Engineer: We have an antibody Fv and its target, a protein-tyrosine-phosphatase. How does the starting design sit?

The target is: MLPQSVPTTPDIENAELTPILPFLFLGNEQDAQDLDTMQRLNIGYVINVTTHLPLYHYEKGLFNYKRLPATDSNKQNLRQYFEEAFEFIEEAHQCGKGLLIHCQAGVSRSATIVIAYLMKHTRMTMTDAYKFVKGKRPIISPNLNFMGQLLESSECNKYFYLNDSNQH

The starting design is: VH: EVHLLESGGNLVQPGGSLRLSCAASGFTFSDYSMSWVRQAPGKGLEWVSGVNSKGGRTDYADAVKGRFTITRDNSKNTLYLQMNSLRAEDTAIYYCAKADFTIIPGLFGSWGQGTLVTVSS VL: DIQMTQSPSSLSASVGDRVTITCQASQDISTFLAWYQQKPGKAPELRIYDASLLATGVPSRFSGSGSGTDFTFTISSLQPEDIATYYCQQYARKPWTFGPGTKVDIK

Predicted starting complex, target first:
């Protein structure tokens, strides 16, 4: 009678910025506003996965921004953004800078792109990548449409599973 | 299967120079960051230097800054360590280490057998 | 730089014993901690990453736990082939730093 792992509304609102990898952070809109924390974490890149939230510190010239316009809906195509998101994340990695990826709550849109990134860049299945991110940020809950897009990407195999012979 | 083979370890006098090489096979070398990790006789492990997958960013432990230079040649699948102004405390087995994942450069999933560098008069 | 410490520096235990090694970081490293096993005369081998995840092919008697600054490595039932020196290592921030090692012997 006591599964206590289901996030409540206060758990979502109070969630802290989550280090997924040493350079890759998953967060909400408040994390994207928190200049002091972003600077302490050596963040130099920001992906905003919303249609409407501002690029909060754009005018300061401290961060490279990429907007991926998306809603948390059962009609949104996130898969179209995967390759350009991965290139931007890799750019941050190669420059030795951190990257914050966020949406409004850091639960669905941005979490989906993080899961997809891990699938491409590790040998993790979709299930293992989901569990990895969920273990670090228990509030994530990509919608069923996004889970379907992750599954399709895994089954196609063309974009997410590298081996040493596939260096095109 | 990942294979890393170090070479170039030798006996050298203080102030001397050596160049270590690490021949890599069994993986896409240009996708992974690489590091040198050393172990003095009877002592623990010490990260020495690392280079990102494309070669544009290098980092060094304080003890070797200005004396050691890490490079990689992705066309030859080879990692190098140029060691100058060698000191007795540089005596160690030098391991070539490969990042376990393309995106976690400090997590060393594969190691060579090491090459012994001895610095003594 | 992030300093890593380990305790104990050495231990001896019997086959079948539970063995526990601790590792402490001087700064918060989240879960970005690895454990390596180095058998005598051999290169180190990765056993645990992300504080608690087993590397491929690692027996289930090995486990890890912790986050932040305090970490634990456990062998639930020590076997003769587990004679080695065990190192923790943080990969949160450069320079990557190792603990001083814990030598594990069989009585």
């Amino acid at each position: 009678m006591l599964p206590q792992s289901v996030p409540t509304t206060p758990d979502i609102e109070n969630a802290e910025l989550t280090p997924i990898l040493p350079f890759l952070f998953l967060g909400n809109e408040q994390d994207a506003q928190d200049l002091d924390t972003m600077q302490r974490l050596n963040i130099g890149y920001v992906i905003n996965v919303t249609t409407h939230l501002p690029l909060y510190h754009y005018e300061k010239g401290l961060f490279n921004y990429k907007r991926l316009p998306a809603t948390d809906s059962n009609k949104q195509n996130l898969r179209q953004y995967f390759e350009e998101a991965f290139e931007f994340i890799e750019e941050a990695h190669q420059c030795g800078k951190g990257l914050l990826i966020h949406c409004q709550a850091g639960v669905s849109r941005s979490a989906t792109i993080v899961i997809a990134y891990l699938m491409k860049h590790t040998r993790m299945t979709m299930t293992d990548a989901y569990k990895f991110v969920k273990g670090k940020r228990p509030i994530i809950s990509p919608n069923l449409n996004f889970m379907g897009q992750l599954l399709e990407s895994s089954e196609c195999n063309k974009y997410f599973y590298l081996n040493d012979s596939n260096q095109h | 299967e990942v294979h890393l083979l170090e070479s170039g370890g030798n006996l050298v006098q203080p102030g001397g120079s050596l160049r270590l090489s690490c021949a890599a096979s069994g993986f896409t070398f240009s996708d992974y960051s690489m590091s040198w990790v050393r172990q003095a006789p009877g002592k623990g492990l010490e990260w020495v230097s690392g280079v990102n997958s494309k070669g544009g960013r290098t980092d060094y432990a304080d003890a070797v800054k200005g004396r050691f230079t890490i490079t990689r040649d992705n066309s030859k699948n080879t990692l190098y360590l140029q060691m100058n102004s060698l000191r007795a405390e540089d005596t160690a087995i030098y391991y070539c280490a490969k990042a376990d994942f393309t995106i976690i450069p400090g997590l060393f999933g594969s190691w060579g057998q090491g090459t012994l560098v001895t610095v003594s008069s | 730089d992030i300093q890593m410490t380990q305790s104990p520096s050495s231990l001896s235990a019997s086959v079948g014993d539970r063995v526990t090694i601790t590792c402490q970081a001087s700064q918060d490293i989240s879960t970005f901690l690895a454990w390596y096993q180095q058998k005598p005369g051999k290169a180190p081998e990765l056993r645990i990453y992300d504080a608690s995840l087993l590397a491929t092919g690692v027996p289930s008697r090995f486990s890890g736990s912790g986050s932040g600054t305090d970490f634990t490595f456990t062998i639930s039932s020590l076997q003769p082939e587990d004679i080695a020196t065990y190192y923790c290592q943080q990969y949160a921030r450069k320079p990557w730093t190792f603990g001083p090692g814990t030598k594990v012997d069989i009585k």

Analyst: All structures and binding outcomes here come from computer prediction, not measurement. Numbering is sequential along each chain, with HC for heavy and LC for light.

In CDR-H3, HC I103 and I104 lie against target L21, with I103 also reaching target Y117 and H121. HC F101 rests on target T122, and HC T102 hydrogen-bonds to target H121. CDR-H2 meets target Q94 and G96. LC F32 covers the target stretch from P19 to P22, and LC Y91 also meets that P22. LC D50 and L53 lie on target F132, while LC D50 and T31 make polar contacts with target K136.

Engineer: What happens in the trial of HC I103V?

Analyst: It is predicted to be harmful. Valine, a carbon shorter, keeps the contacts with target L21, Y117 and H121 and adds target H93. HC R57 also gains a hydrogen bond to the backbone of target C95. These gains don't explain the decline, and the starting design remains the template, the best so far.

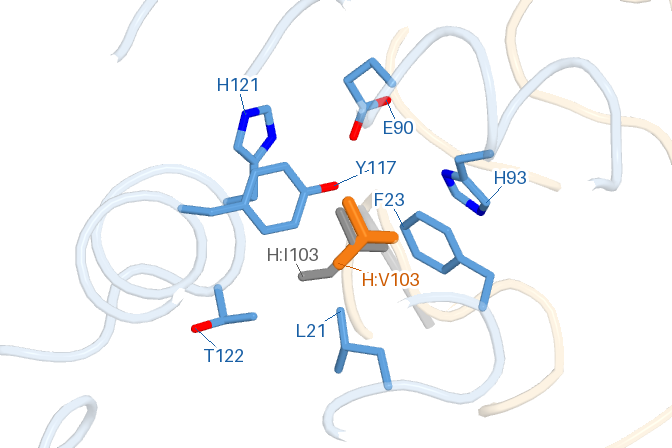
HC I103V is shown near target L21, H93, Y117 and H121, with the old side chain gray, the new one orange and target residues blue. These views use one predicted model apiece and draw its polar contacts as dashes; the discussion ignores those that don't recur across predictions.

Engineer: And HC R57K, in CDR-H2?

Analyst: Predicted binding is reduced. Arginine rests on target G96, whereas lysine only grazes target C95 and G96, and HC N52 loses its hydrogen bond to the backbone of target Q94. The charge is the same, so arginine's broad, flat tip may be what suits this exposed backbone.

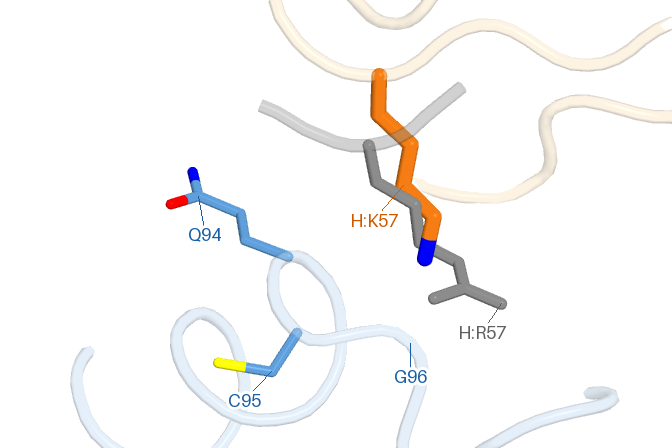
HC R57K is shown with target Q94, C95 and G96.

Engineer: What about LC D50N, in CDR-L2?

Analyst: The predicted effect is strongly negative. Aspartate lies against target F132 and forms a salt bridge with target K136, but with asparagine no reliable pose emerges. The two side chains are similar in shape, which points to the lost negative charge.

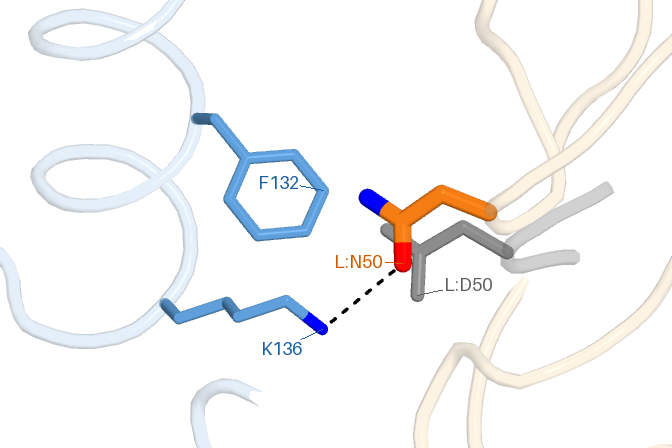
LC D50N is shown with target F132 and K136.

Engineer: How does HC F27M fare, in CDR-H1?

Analyst: It is expected to reduce affinity. Neither residue has a stable contact with the target, yet HC N52 loses its bond to the backbone of target Q94, and HC S53 loses its bond to that residue too. The phenylalanine may support the neighboring loops from within.

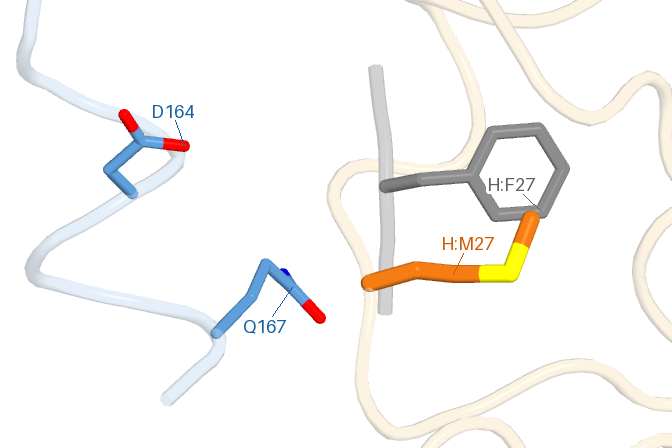
HC F27M is shown with target D164 and Q167.

Engineer: What does LC S30Y do, in CDR-L1?

Analyst: That variant is less likely to bind, by the model. Serine only brushes target P19, while tyrosine settles against it, and HC I103 picks up target H93. Aromatic rings often pair well with proline, so the contacts leave this result unexplained.

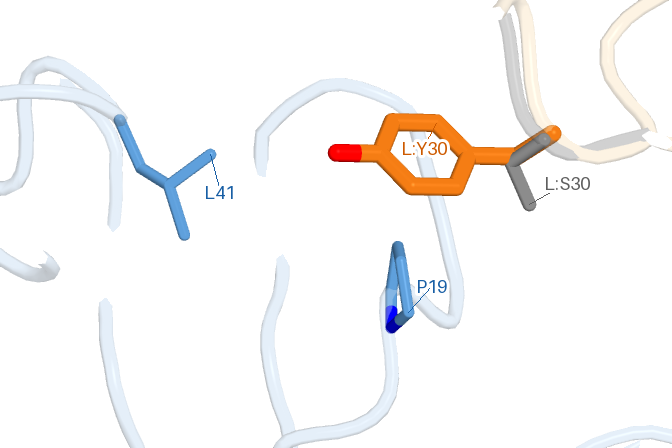
LC S30Y is shown with target P19 and L41.

Engineer: And LC F32L, in the same loop?

Analyst: Predicted binding is sharply reduced. Phenylalanine spans target P19, I20, L21 and P22, and the leucine variant cannot be placed with confidence. Leucine is hydrophobic too, but probably lacks the flat area to cover this stretch.

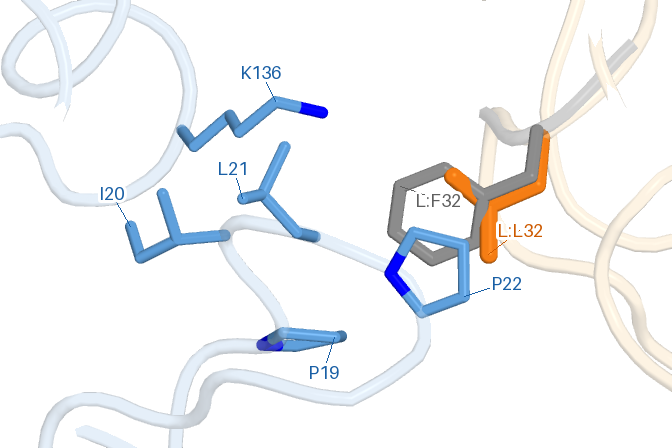
LC F32L, laid onto the earlier design's pose, is shown with target P19, I20, L21, P22 and K136.

Engineer: What comes of LC Y91N, in CDR-L3?

Analyst: It is predicted to be very harmful. Tyrosine sits against target P22, while asparagine leaves the complex without a dependable pose. A small polar group seems a poor substitute for a ring on proline's nonpolar surface.

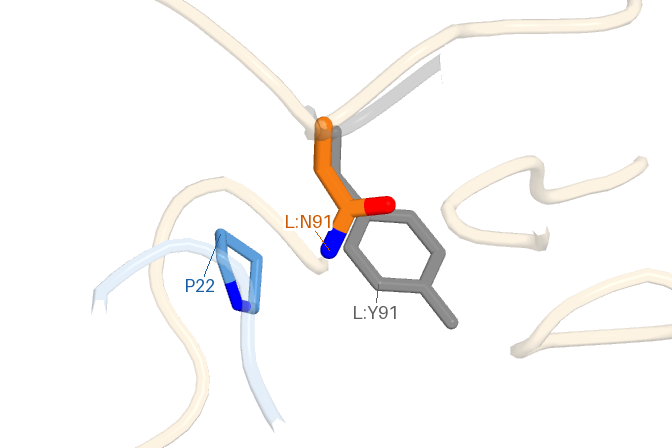
LC Y91N is shown with target P22.

Engineer: How about HC A99P, in CDR-H3?

Analyst: The change is expected to enhance affinity greatly, and it enters the template. Neither alanine nor proline holds a contact with the target. HC N52 even loses its bond to the backbone of target Q94, and HC R57 leaves target G96, so contacts don't account for the gain. Proline restricts the backbone and may hold CDR-H3 in a shape that suits the site.

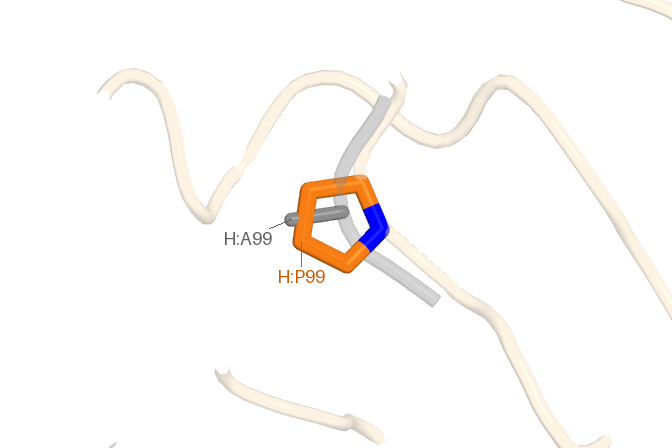
HC A99P is shown with no target residue close enough to draw.

Engineer: On that template, what does HC P105D do?

Analyst: The predicted effect is positive. Proline hardly reaches target H93, whereas aspartate lies against it and hydrogen-bonds to it. The HC N52 bond to the backbone of target Q94 returns, as does the HC R57 contact with target G96. A carboxylate is a natural partner for histidine, which plausibly contributes. The template now carries HC A99P and P105D.

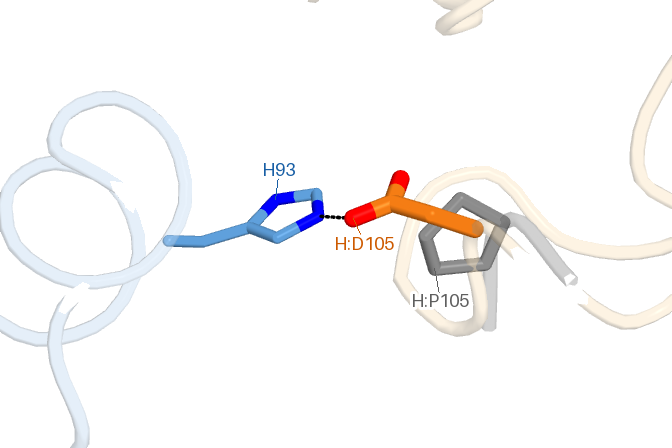
HC P105D is shown with target H93.

Engineer: And HC F101P, also in CDR-H3?

Analyst: By the model, it is far less likely to bind. Phenylalanine rests on target T122, and with proline there is no trustworthy pose. Losing the ring, bending the loop, or both could be responsible.

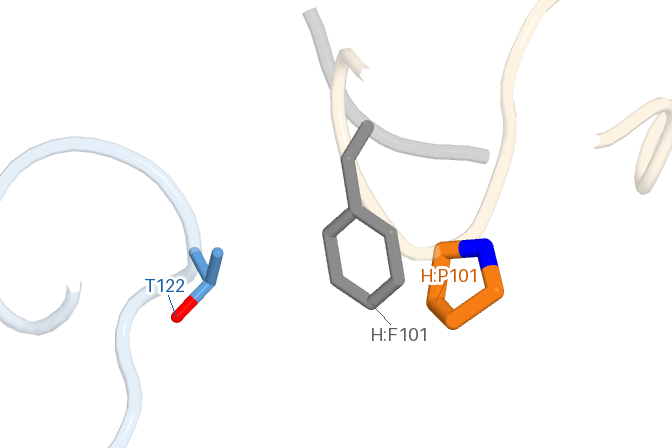
HC F101P, laid onto the earlier design's pose, is shown with target T122.

Engineer: How does LC F32L fare on the current template?

Analyst: Again the predicted effect is strongly negative. The pose shifts, and of the target P19 to P22 stretch that phenylalanine covers, leucine keeps only P22. The same result on both templates suggests that the ring helps seat the antibody.

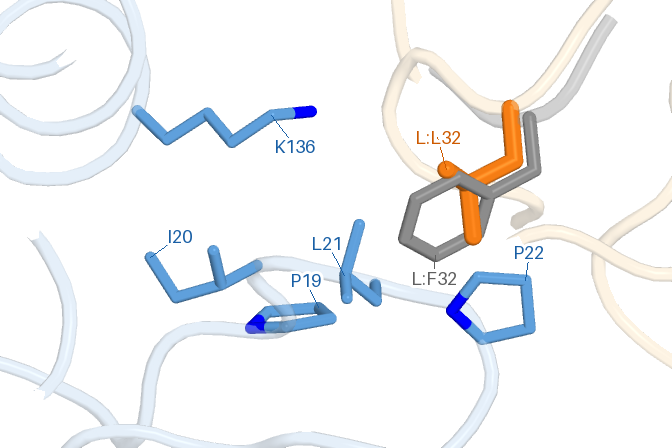
LC F32L is shown with target P19, I20, L21, P22 and K136.

Engineer: What about LC S30D?

Analyst: Predicted binding is essentially unchanged, so the template keeps serine. Aspartate rests on target P19, which serine only skims. As with tyrosine, more contact there brings no predicted benefit.

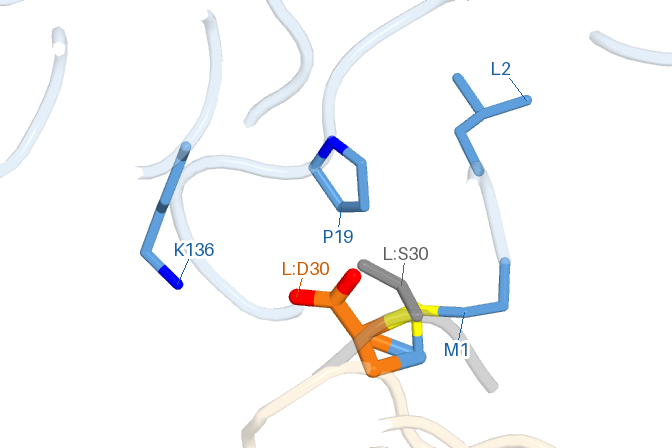
LC S30D is shown with target M1, L2, P19 and K136.

Engineer: And the trial of LC Y91D?

Analyst: It is expected to reduce affinity severely. Aspartate makes only glancing contact with target P22, where tyrosine sits snugly, and HC I103 loses a contact it has in this template with target T122. Both small polar replacements fare badly, which suggests a need for bulk or an aromatic face.

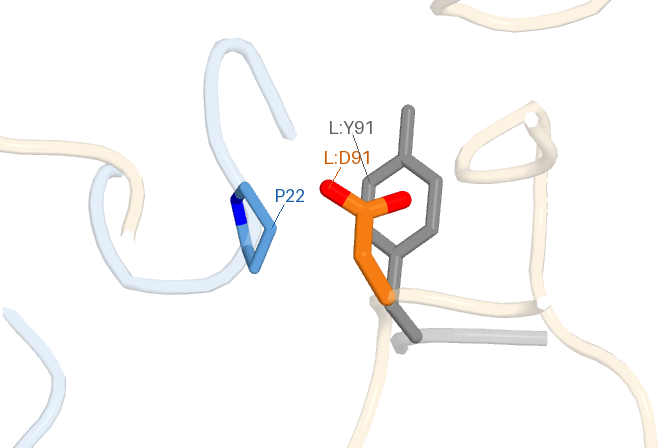
LC Y91D is shown with target P22.

Engineer: What does HC I103V do on this template?

Analyst: Here it is predicted to be harmless, though no better, so isoleucine stays. Valine keeps target L21, Y117 and H121 but gives up target T122. Since the same change is unfavorable in the starting design, the altered CDR-H3 may be more tolerant of a shorter side chain.

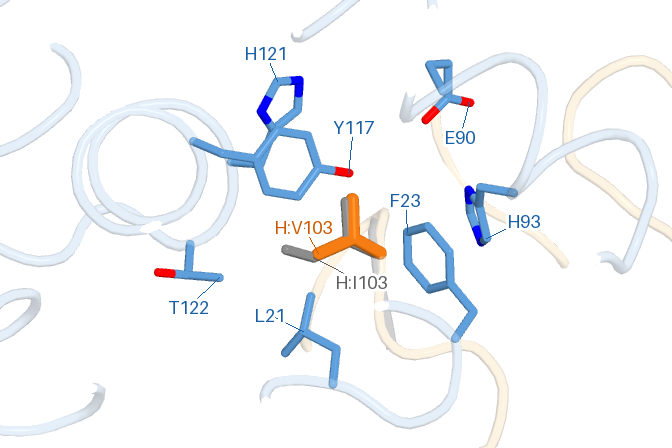
HC I103V is shown with target L21, Y117, H121 and T122 among its neighbors.

Engineer: And LC D50I?

Analyst: Predicted binding is reduced. Isoleucine keeps the contact with target F132 but cannot form the salt bridge with target K136, and LC L53 comes away from target F132. Like asparagine, it points to the value of the charge. Its penalty is smaller, but the templates differ, so the two aren't directly comparable.

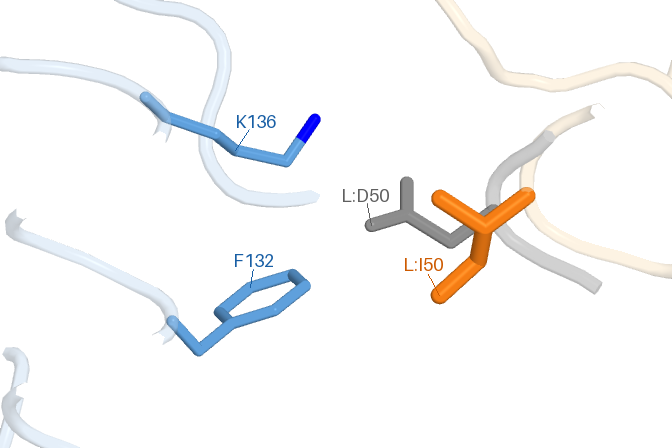
LC D50I is shown with target F132 and K136.

Engineer: Which design comes out best overall?

Analyst: The template with HC A99P and P105D. Its predicted binding is greatly improved over the start, and its interface is modelled with confidence.

Its sequence is: VH: EVHLLESGGNLVQPGGSLRLSCAASGFTFSDYSMSWVRQAPGKGLEWVSGVNSKGGRTDYADAVKGRFTITRDNSKNTLYLQMNSLRAEDTAIYYCAKPDFTIIDGLFGSWGQGTLVTVSS VL: DIQMTQSPSSLSASVGDRVTITCQASQDISTFLAWYQQKPGKAPELRIYDASLLATGVPSRFSGSGSGTDFTFTISSLQPEDIATYYCQQYARKPWTFGPGTKVDIK

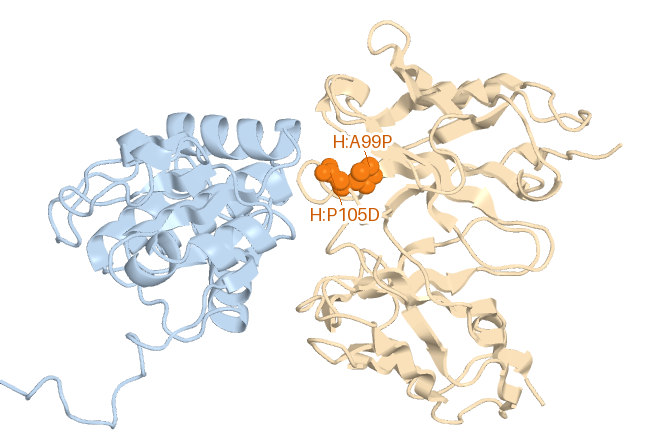
The whole final complex is shown with the target pale blue, the binder pale orange and the side chains that differ from the start as orange spheres.

Engineer: So what does this target want from a binder?

Analyst: The predictions favor aromatic rings at LC 32 and 91 over target P19 to P22, and a negative charge at LC 50 for target K136. In CDR-H3 they favor proline at HC 99, phenylalanine at HC 101 on target T122, and aspartate at HC 105 for target H93. HC 103 suits a branched hydrophobic residue against target L21, Y117 and H121, with isoleucine the safer choice. CDR-H2 offers hydrogen bonds to target Q94, with arginine preferred to lysine at HC 57.

They argue against shrinking those LC rings, neutralizing LC D50, or introducing HC F101P, HC F27M or LC S30Y. Added contact alone does not ensure better predicted binding, and a residue away from the target can matter greatly.